User: The target is a DUF433 domain-containing protein from Protofrankia.

Target sequence: MRFTRITVNPAQMGGVPCPRGLRIPVATVVGTIADRMAVGEITSELPELTAEDVREALLFAAEAVREQQLPLLAGA

Starting nanobody, numbered sequentially: QVQLVESGGGLVQAGGSLRLSCAASGFTGGVYYWAWYRQAPGKEREWVAAIRSSDGSTRYADSVKGRFTISRDNAKNTVYLQMNSLKPEDTAVYYCNVLVRDSDGYVGKYWGQGTQVTVSA

A model of the two together, with the target as the first chain:
């Protein structure tokens, strides 16, 4: 799966993934969806994001969880 | 150093009312989004209500619609949850959650420590 919009910069927050180098971590974007914000509400409150950024952040998070089998699965 | 201070929880009989408050500090902008969540024993945390700070628009979970009212005071950086016609199934720890921009310019979500609401039959 290709993620053309997600960036990782080790000098920025220790390298957390962010859409297009914005100061909005993928984890924050995922959290807003979990909080039941509609995509239109997210982009209205955070206008630097697009709907495409939100969709790709979710796909990135899903692939990352699939690849790593992180302890968060054990804590469920 | 974002801080959230929740208050207003307690024990109340079914049919009664409580008003929760959550005051936010330690950030450099306004709050983008306020939400209330709750977690009953043995259950997953569930969303209850939300208010957008920019226009004051509100949303509610079906289970509380018509009984709970969310409101905010932007000048005090405080959100409220007025809970009327309380039922035993409303018993839970209630958490406030905010979406803010921190002093480094990063957008993050922050949670309070929770306040217990107990509704007796």
């Amino acid at each position: 799966m290709r993620f053309t919009r997600i960036t990782v910069n080790p000098a920025q927050m220790g390298g957390v993934p962010c859409p297009r180098g914005l100061r909005i971590p993928v984890a924050t974007v995922v959290g807003t969806i979990a909080d039941r914000m509609a995509v239109g509400e997210i982009t209205s409150e955070l206008p630097e994001l697009t709907a495409e950024d939100v969709r790709e952040a979710l796909l990135f998070a899903a692939e990352a969880v699939r690849e790593q089998q992180l302890p968060l699965l054990a804590g469920a | 150093q974002v801080q959230l201070v929740e208050s207003g929880g307690g024990l109340v009989q079914a049919g009664g009312s409580l008003r929760l408050s959550c005051a936010a500090s330690g950030f450099t902008g306004g709050v983008y989004y306020w939400a209330w969540y709750r977690q009953a024993p043995g259950k997953e945390r569930e969303w209850v209500a939300a208010i957008r700070s920019s226009d004051g628009s509100t949303r509610y979970a079906d289970s509380v619609k018509g009984r709970f009212t969310i409101s905010r005071d932007n000048a005090k950086n405080t959100v409220y949850l007025q809970m009327n016609s309380l039922k035993p199934e409303d018993t839970a720890v209630y958490y406030c959650n905010v979406l803010v921009r921190d002093s480094d310019g990063y957008v993050g979500k922050y949670w309070g420590q929770g306040t217990q609401v107990t509704v007796s039959a």

Reply: All structures and effects on binding here are a model's predictions, presumably reasonable guesses, rather than measurements.

User: What does Y32L+Y33R+K109Y do? In the binder's CDR1, Tyr32 contacts target Glu45 and Leu46, and Tyr33 contacts target Met37. In CDR3, Lys109 lies against target Gly31 and Thr32 and salt-bridges Asp35.

Reply: The combination is expected to help and becomes the current lead. Leu32 only grazes its partners, but Arg33 salt-bridges target Asp35 and Glu41, while Tyr109 covers Gly31 and Thr32 and hydrogen-bonds to Asp35. Arginine plausibly suits this acidic patch, though no substitution is isolated.

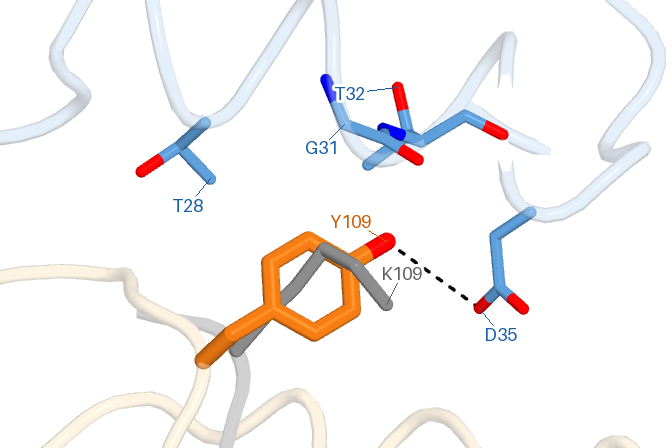
K109Y near target Thr28, Gly31, Thr32 and Asp35, with the old side chain gray, the new one orange and the target blue. Dashes in these pictures mark polar contacts in a single prediction; the discussion ignores those that don't recur across predictions.

User: And R52Y+Y106S? Binder Arg52, in CDR2, salt-bridges target Glu41, and Tyr106, in CDR3, rests against target Met13 and Arg23.

Reply: This is expected to hurt. Tyr52 hydrogen-bonds to Glu41 and Ser106 to Arg23, but binder Arg33 lets go of target Asp35. The lost charge pairs may be the cost.

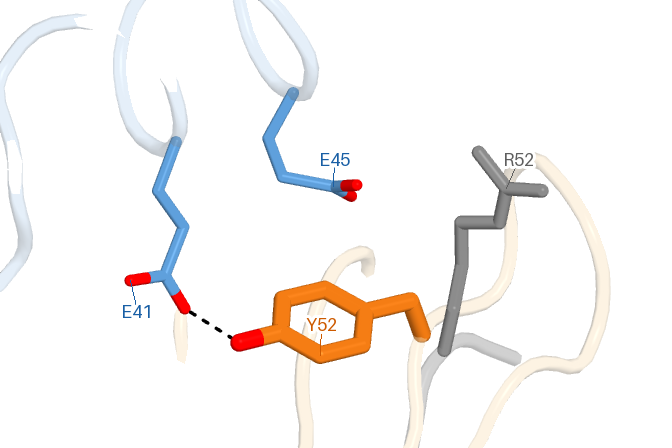
R52Y near target Glu41 and Glu45, with the old binder laid onto the new pose.

User: What about R33I+D104N? Binder Arg33 pairs with target Asp35 and Glu41, and Asp104, in CDR3, makes a backbone hydrogen bond to target Arg23.

Reply: It is expected to hurt badly, and the model finds no reliable binding arrangement. Isoleucine cannot form salt bridges, a possible cause, but the substitutions come together.

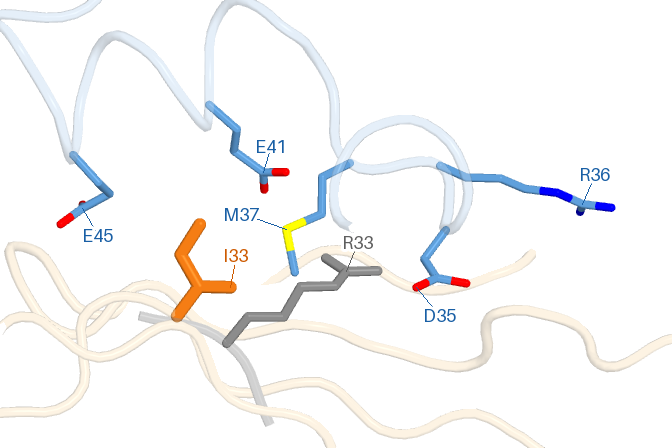
R33I near target Asp35, Met37 and Glu41.

User: L99I+R101N changes CDR3, where Leu99 brushes target Thr28, Thr32 and Met37, and Arg101 salt-bridges target Glu48. What happens?

Reply: The pair is expected to hurt greatly, leaving the binder's placement uncertain. Neutral asparagine gives up the charge pairing with Glu48, which may contribute.

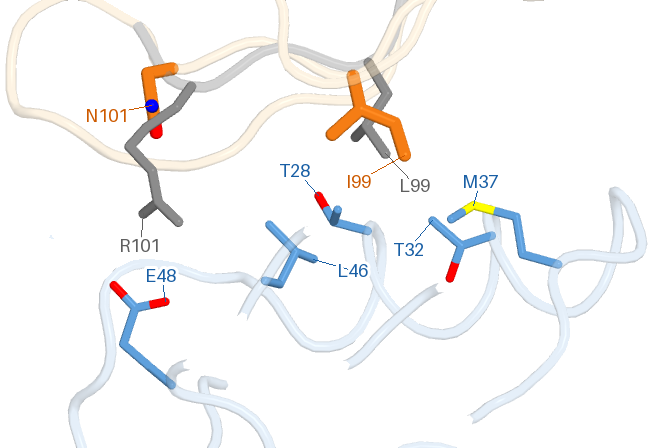
L99I+R101N near target Thr28, Thr32, Met37 and Glu48.

User: How about L99R+Y106V+Y109H? Binder Leu99 makes light contact, Tyr106 meets target Met13 and Arg23, and Tyr109 covers target Gly31, Thr32 and Asp35.

Reply: Together they are expected to hurt severely, with no dependable complex predicted. Adding a charge while shrinking both tyrosines could disturb CDR3's fit, but the blame cannot be divided.

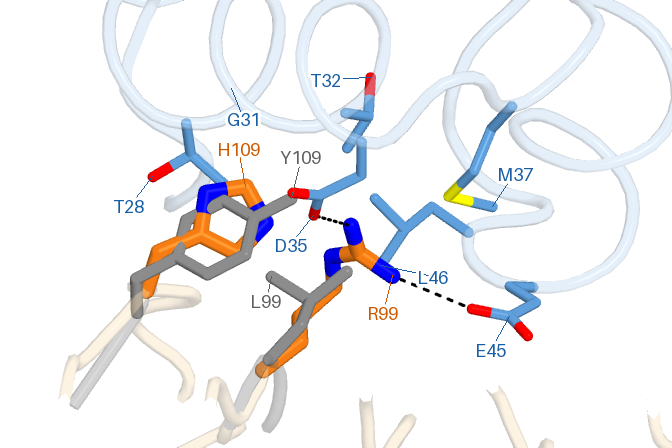
Y109H and L99R near target Thr28, Gly31, Thr32, Asp35 and Met37.

User: What of S54Q+V107S? Binder Ser54, in CDR2, skims target Glu45. Val107, in CDR3, nestles against target Ile24 and Leu46, its backbone hydrogen-bonding to Arg23 and Thr28.

Reply: This variant is expected to hurt a great deal, and no clear docking emerges. Polar serine may be a poor partner for the hydrophobic Ile24 and Leu46.

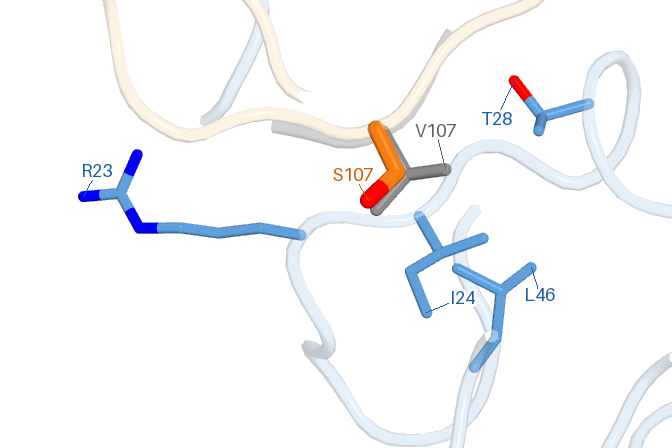
V107S near target Arg23, Ile24, Thr28 and Leu46.

User: And Y106S alone, removing the binder ring that meets target Met13 and Arg23?

Reply: On its own it is expected to hurt. Ser106 still touches Met13 and hydrogen-bonds to Arg23, and binder Asp104 gains a salt bridge to Arg23, but binder Arg33 again loses target Asp35. Removing the ring may shift how the binder sits.

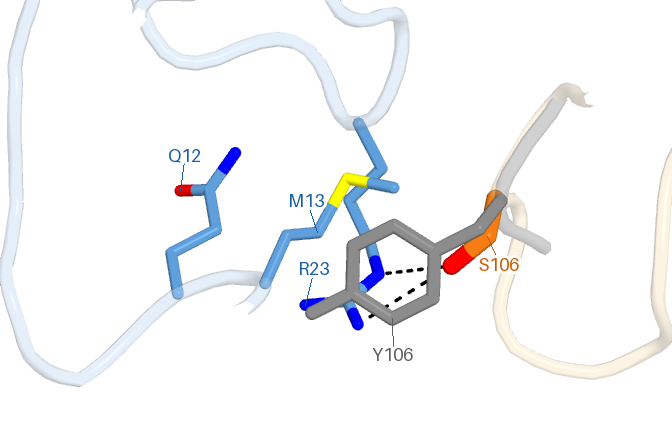
Y106S near target Gln12, Met13 and Arg23.

User: What does R59A+L99I do? Binder Arg59, in CDR2, leans on target Arg36 and hydrogen-bonds to its backbone, while Leu99 brushes target Thr28, Thr32 and Met37.

Reply: It is expected to hurt. Ala59 makes no lasting contact, probably being too short. Ile99 settles against Met37, and binder Arg33 parts from target Asp35. Either substitution could be responsible.

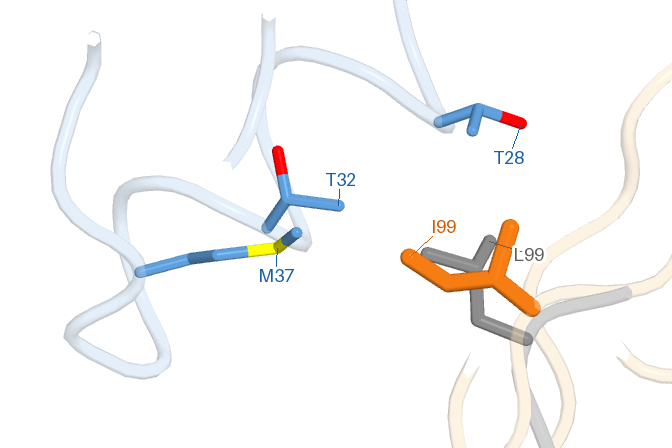
L99I near target Thr28, Thr32 and Met37.

User: What about V107S alone, at the binder valine against target Ile24 and Leu46?

Reply: That substitution is expected to hurt badly, and is enough to leave the complex unresolved. Serine can make the same backbone hydrogen bonds, so the lost hydrophobic contact is the likely reason.

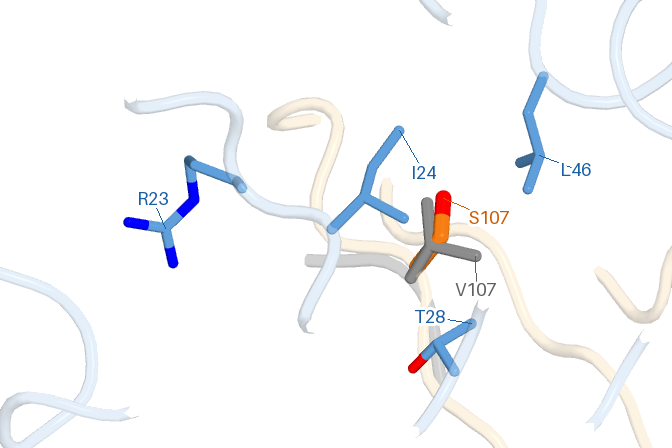
V107S near target Arg23, Ile24, Thr28 and Leu46.

User: And R59Y+Y106R+V107E? Binder Arg59 contacts target Arg36, Tyr106 meets Met13 and Arg23, and Val107 sits against Ile24 and Leu46.

Reply: These are expected to hurt severely, with no trustworthy placement. Glu107 would bring charge to the hydrophobic patch, and Arg106 could repel target Arg23, though neither is isolated.

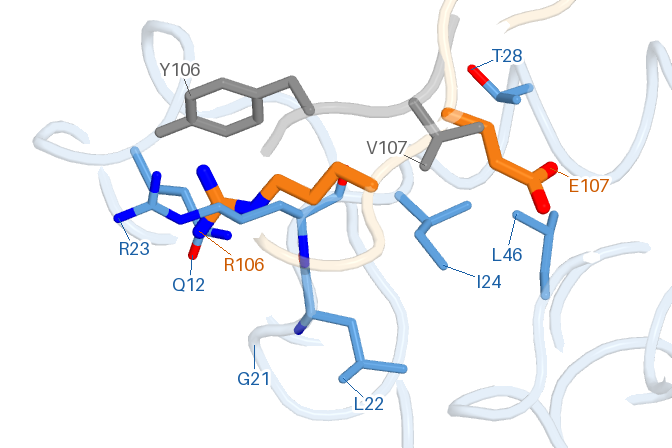
V107E and Y106R near target Arg23, Ile24 and Leu46, with the variant laid onto the earlier design's pose.

User: How does R52T+L99G fare? Binder Arg52 pairs with target Glu41, and Leu99 lightly touches target Thr28, Thr32 and Met37.

Reply: It is expected to hurt greatly, and the model cannot settle on an interface. Threonine cannot replace the salt bridge, and glycine may loosen CDR3; either could matter.

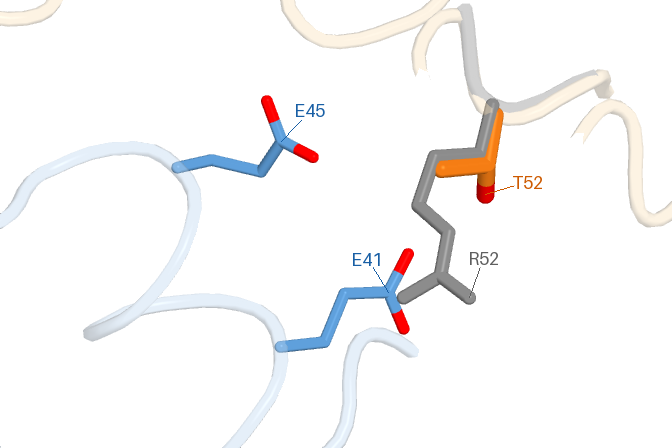
R52T near target Glu41 and Glu45, with the variant laid onto the earlier design's pose.

User: What about L99I alone, given binder Leu99's light contact with target Thr28, Thr32 and Met37?

Reply: Even this conservative substitution is expected to hurt. Ile99 presses against Met37, but binder Arg33 loses target Asp35. Branching nearer the backbone may nudge the neighbouring residues.

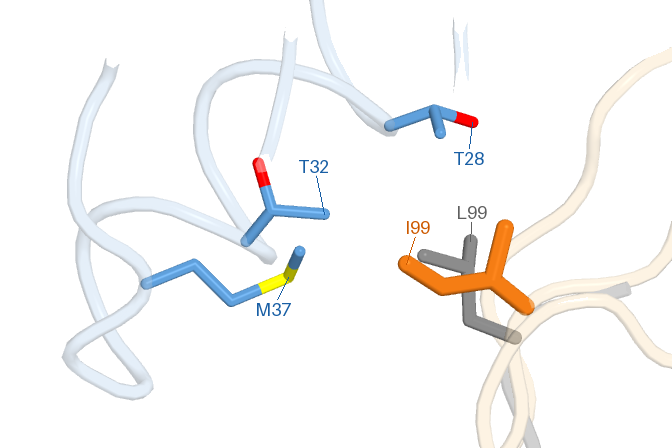
L99I near target Thr28, Thr32 and Met37.

User: And Y106S+G108L? Binder Tyr106 meets target Met13 and Arg23, while Gly108, also in CDR3, grazes target Thr28.

Reply: This pair is expected to help and becomes the current lead. Ser106 makes only faint contact, but Leu108 reaches target Met13 and Pro25, and binder Asp104 salt-bridges Arg23. Since Y106S alone is unfavorable, Leu108 appears to make the difference, perhaps by replacing the ring's hydrophobic contact.

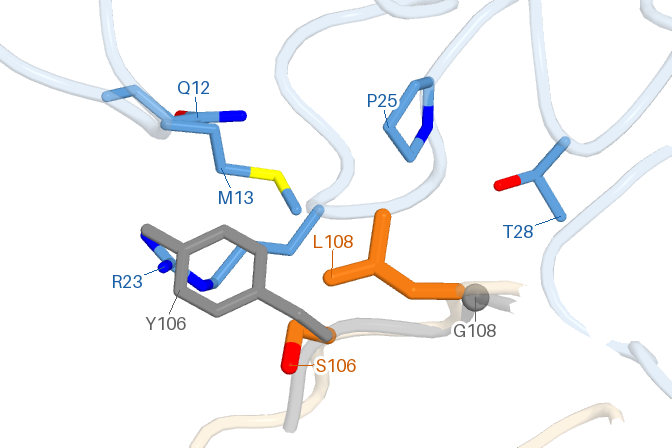
Y106S+G108L near target Met13, Arg23, Pro25 and Thr28.

User: What does D55S+D104N do? Binder Asp55, in CDR2, has no consistent target contact, and Asp104 now salt-bridges target Arg23.

Reply: It is expected to help, so both substitutions join the current lead. Ser55 stays clear of the target, Asn104 makes a backbone hydrogen bond to Arg23, and binder Ser54 gains a hydrogen bond to target Glu45. With the salt bridge and some contacts to target Asp35 and Met37 lost, the contacts hardly explain the gain. Shedding negative charge may suit this largely acidic site.

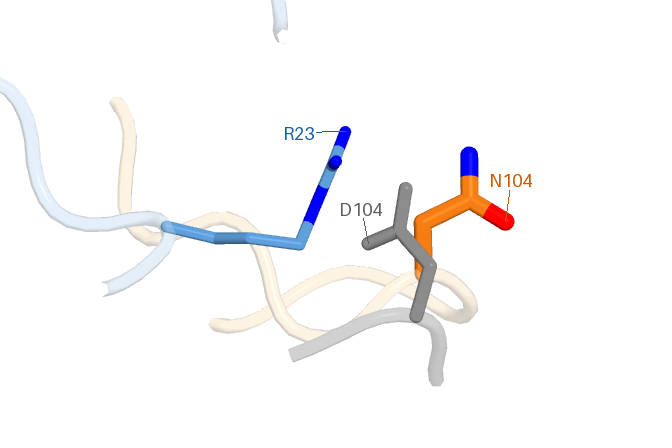
D104N beside target Arg23.

User: How about S106Y+Y109R? Binder Ser106 now hydrogen-bonds to target Arg23. Tyr109 lies along target Thr28, Gly31 and Asp35, hydrogen-bonding to Asp35 and the backbone of Gly31 and Thr32.

Reply: The variant is expected to hurt. Tyr106 regains Met13 and Arg109 salt-bridges Asp35, but binder Arg33 trades Asp35 for Glu41, and Arg52 loses Glu41. The arginines may compete for acidic partners, though the restored tyrosine could also contribute.

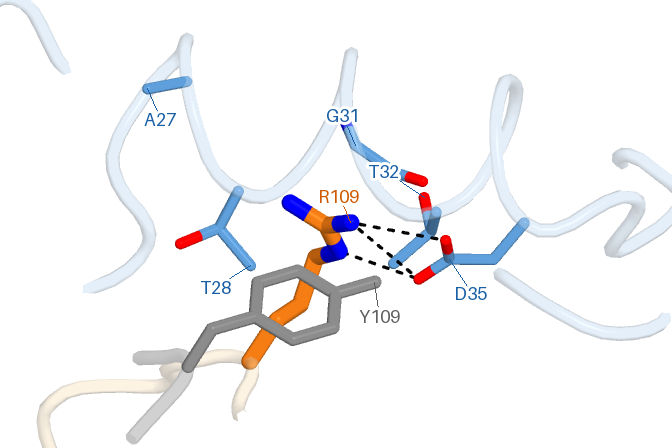
Y109R near target Thr28, Gly31, Thr32 and Asp35.

User: And V100L? Binder Val100, in CDR3, makes no regular contact with the target.

Reply: It is expected to help and is carried forward. Leu100 also stays off the target, while binder Arg33 regains target Met37 and Arg52 hydrogen-bonds to Asp35's backbone. Binder Arg59 lies near the like-charged target Arg36. Any benefit is presumably indirect, perhaps through loop shape.

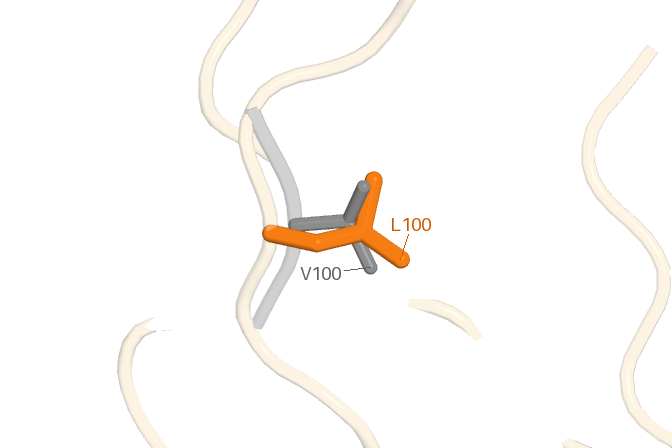
V100L, with no target residue close enough to draw.

User: Which design comes out best?

Reply: The one carrying Y32L+Y33R+D55S+V100L+D104N+Y106S+G108L+K109Y is predicted to be far better than the start, with a confidently modelled interface.

Final sequence: QVQLVESGGGLVQAGGSLRLSCAASGFTGGVLRWAWYRQAPGKEREWVAAIRSSSGSTRYADSVKGRFTISRDNAKNTVYLQMNSLKPEDTAVYYCNVLLRDSNGSVLYYWGQGTQVTVSA

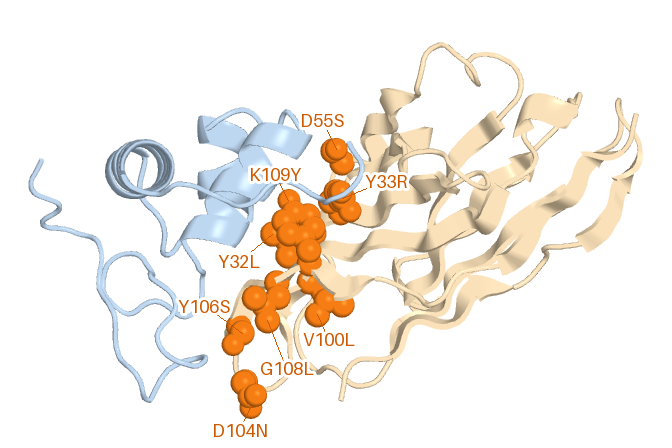
The final complex, with the target pale blue, the binder pale orange and side chains that differ from the start as orange spheres.

User: What does this target want from a binder?

Reply: The predictions favor a hydrophobic anchor in CDR3, with Val107 against target Ile24 and Leu46 and its backbone bonded to Arg23 and Thr28. Nearby, they favor Leu108 against Pro25, Tyr109 along the helix from Thr28 to Asp35, and leucine at binder positions 99 and 100. Ser106 is favored only in designs with Leu108.

They also favor binder Arg33, Arg52 and Arg101 facing target Asp35, Glu41 and Glu48 respectively, and neutral residues at 55 and 104, though these preferences rest on combined substitutions. They argue against a polar or charged side chain at 107, isoleucine at 99, and changes that pull Arg33 away from Asp35.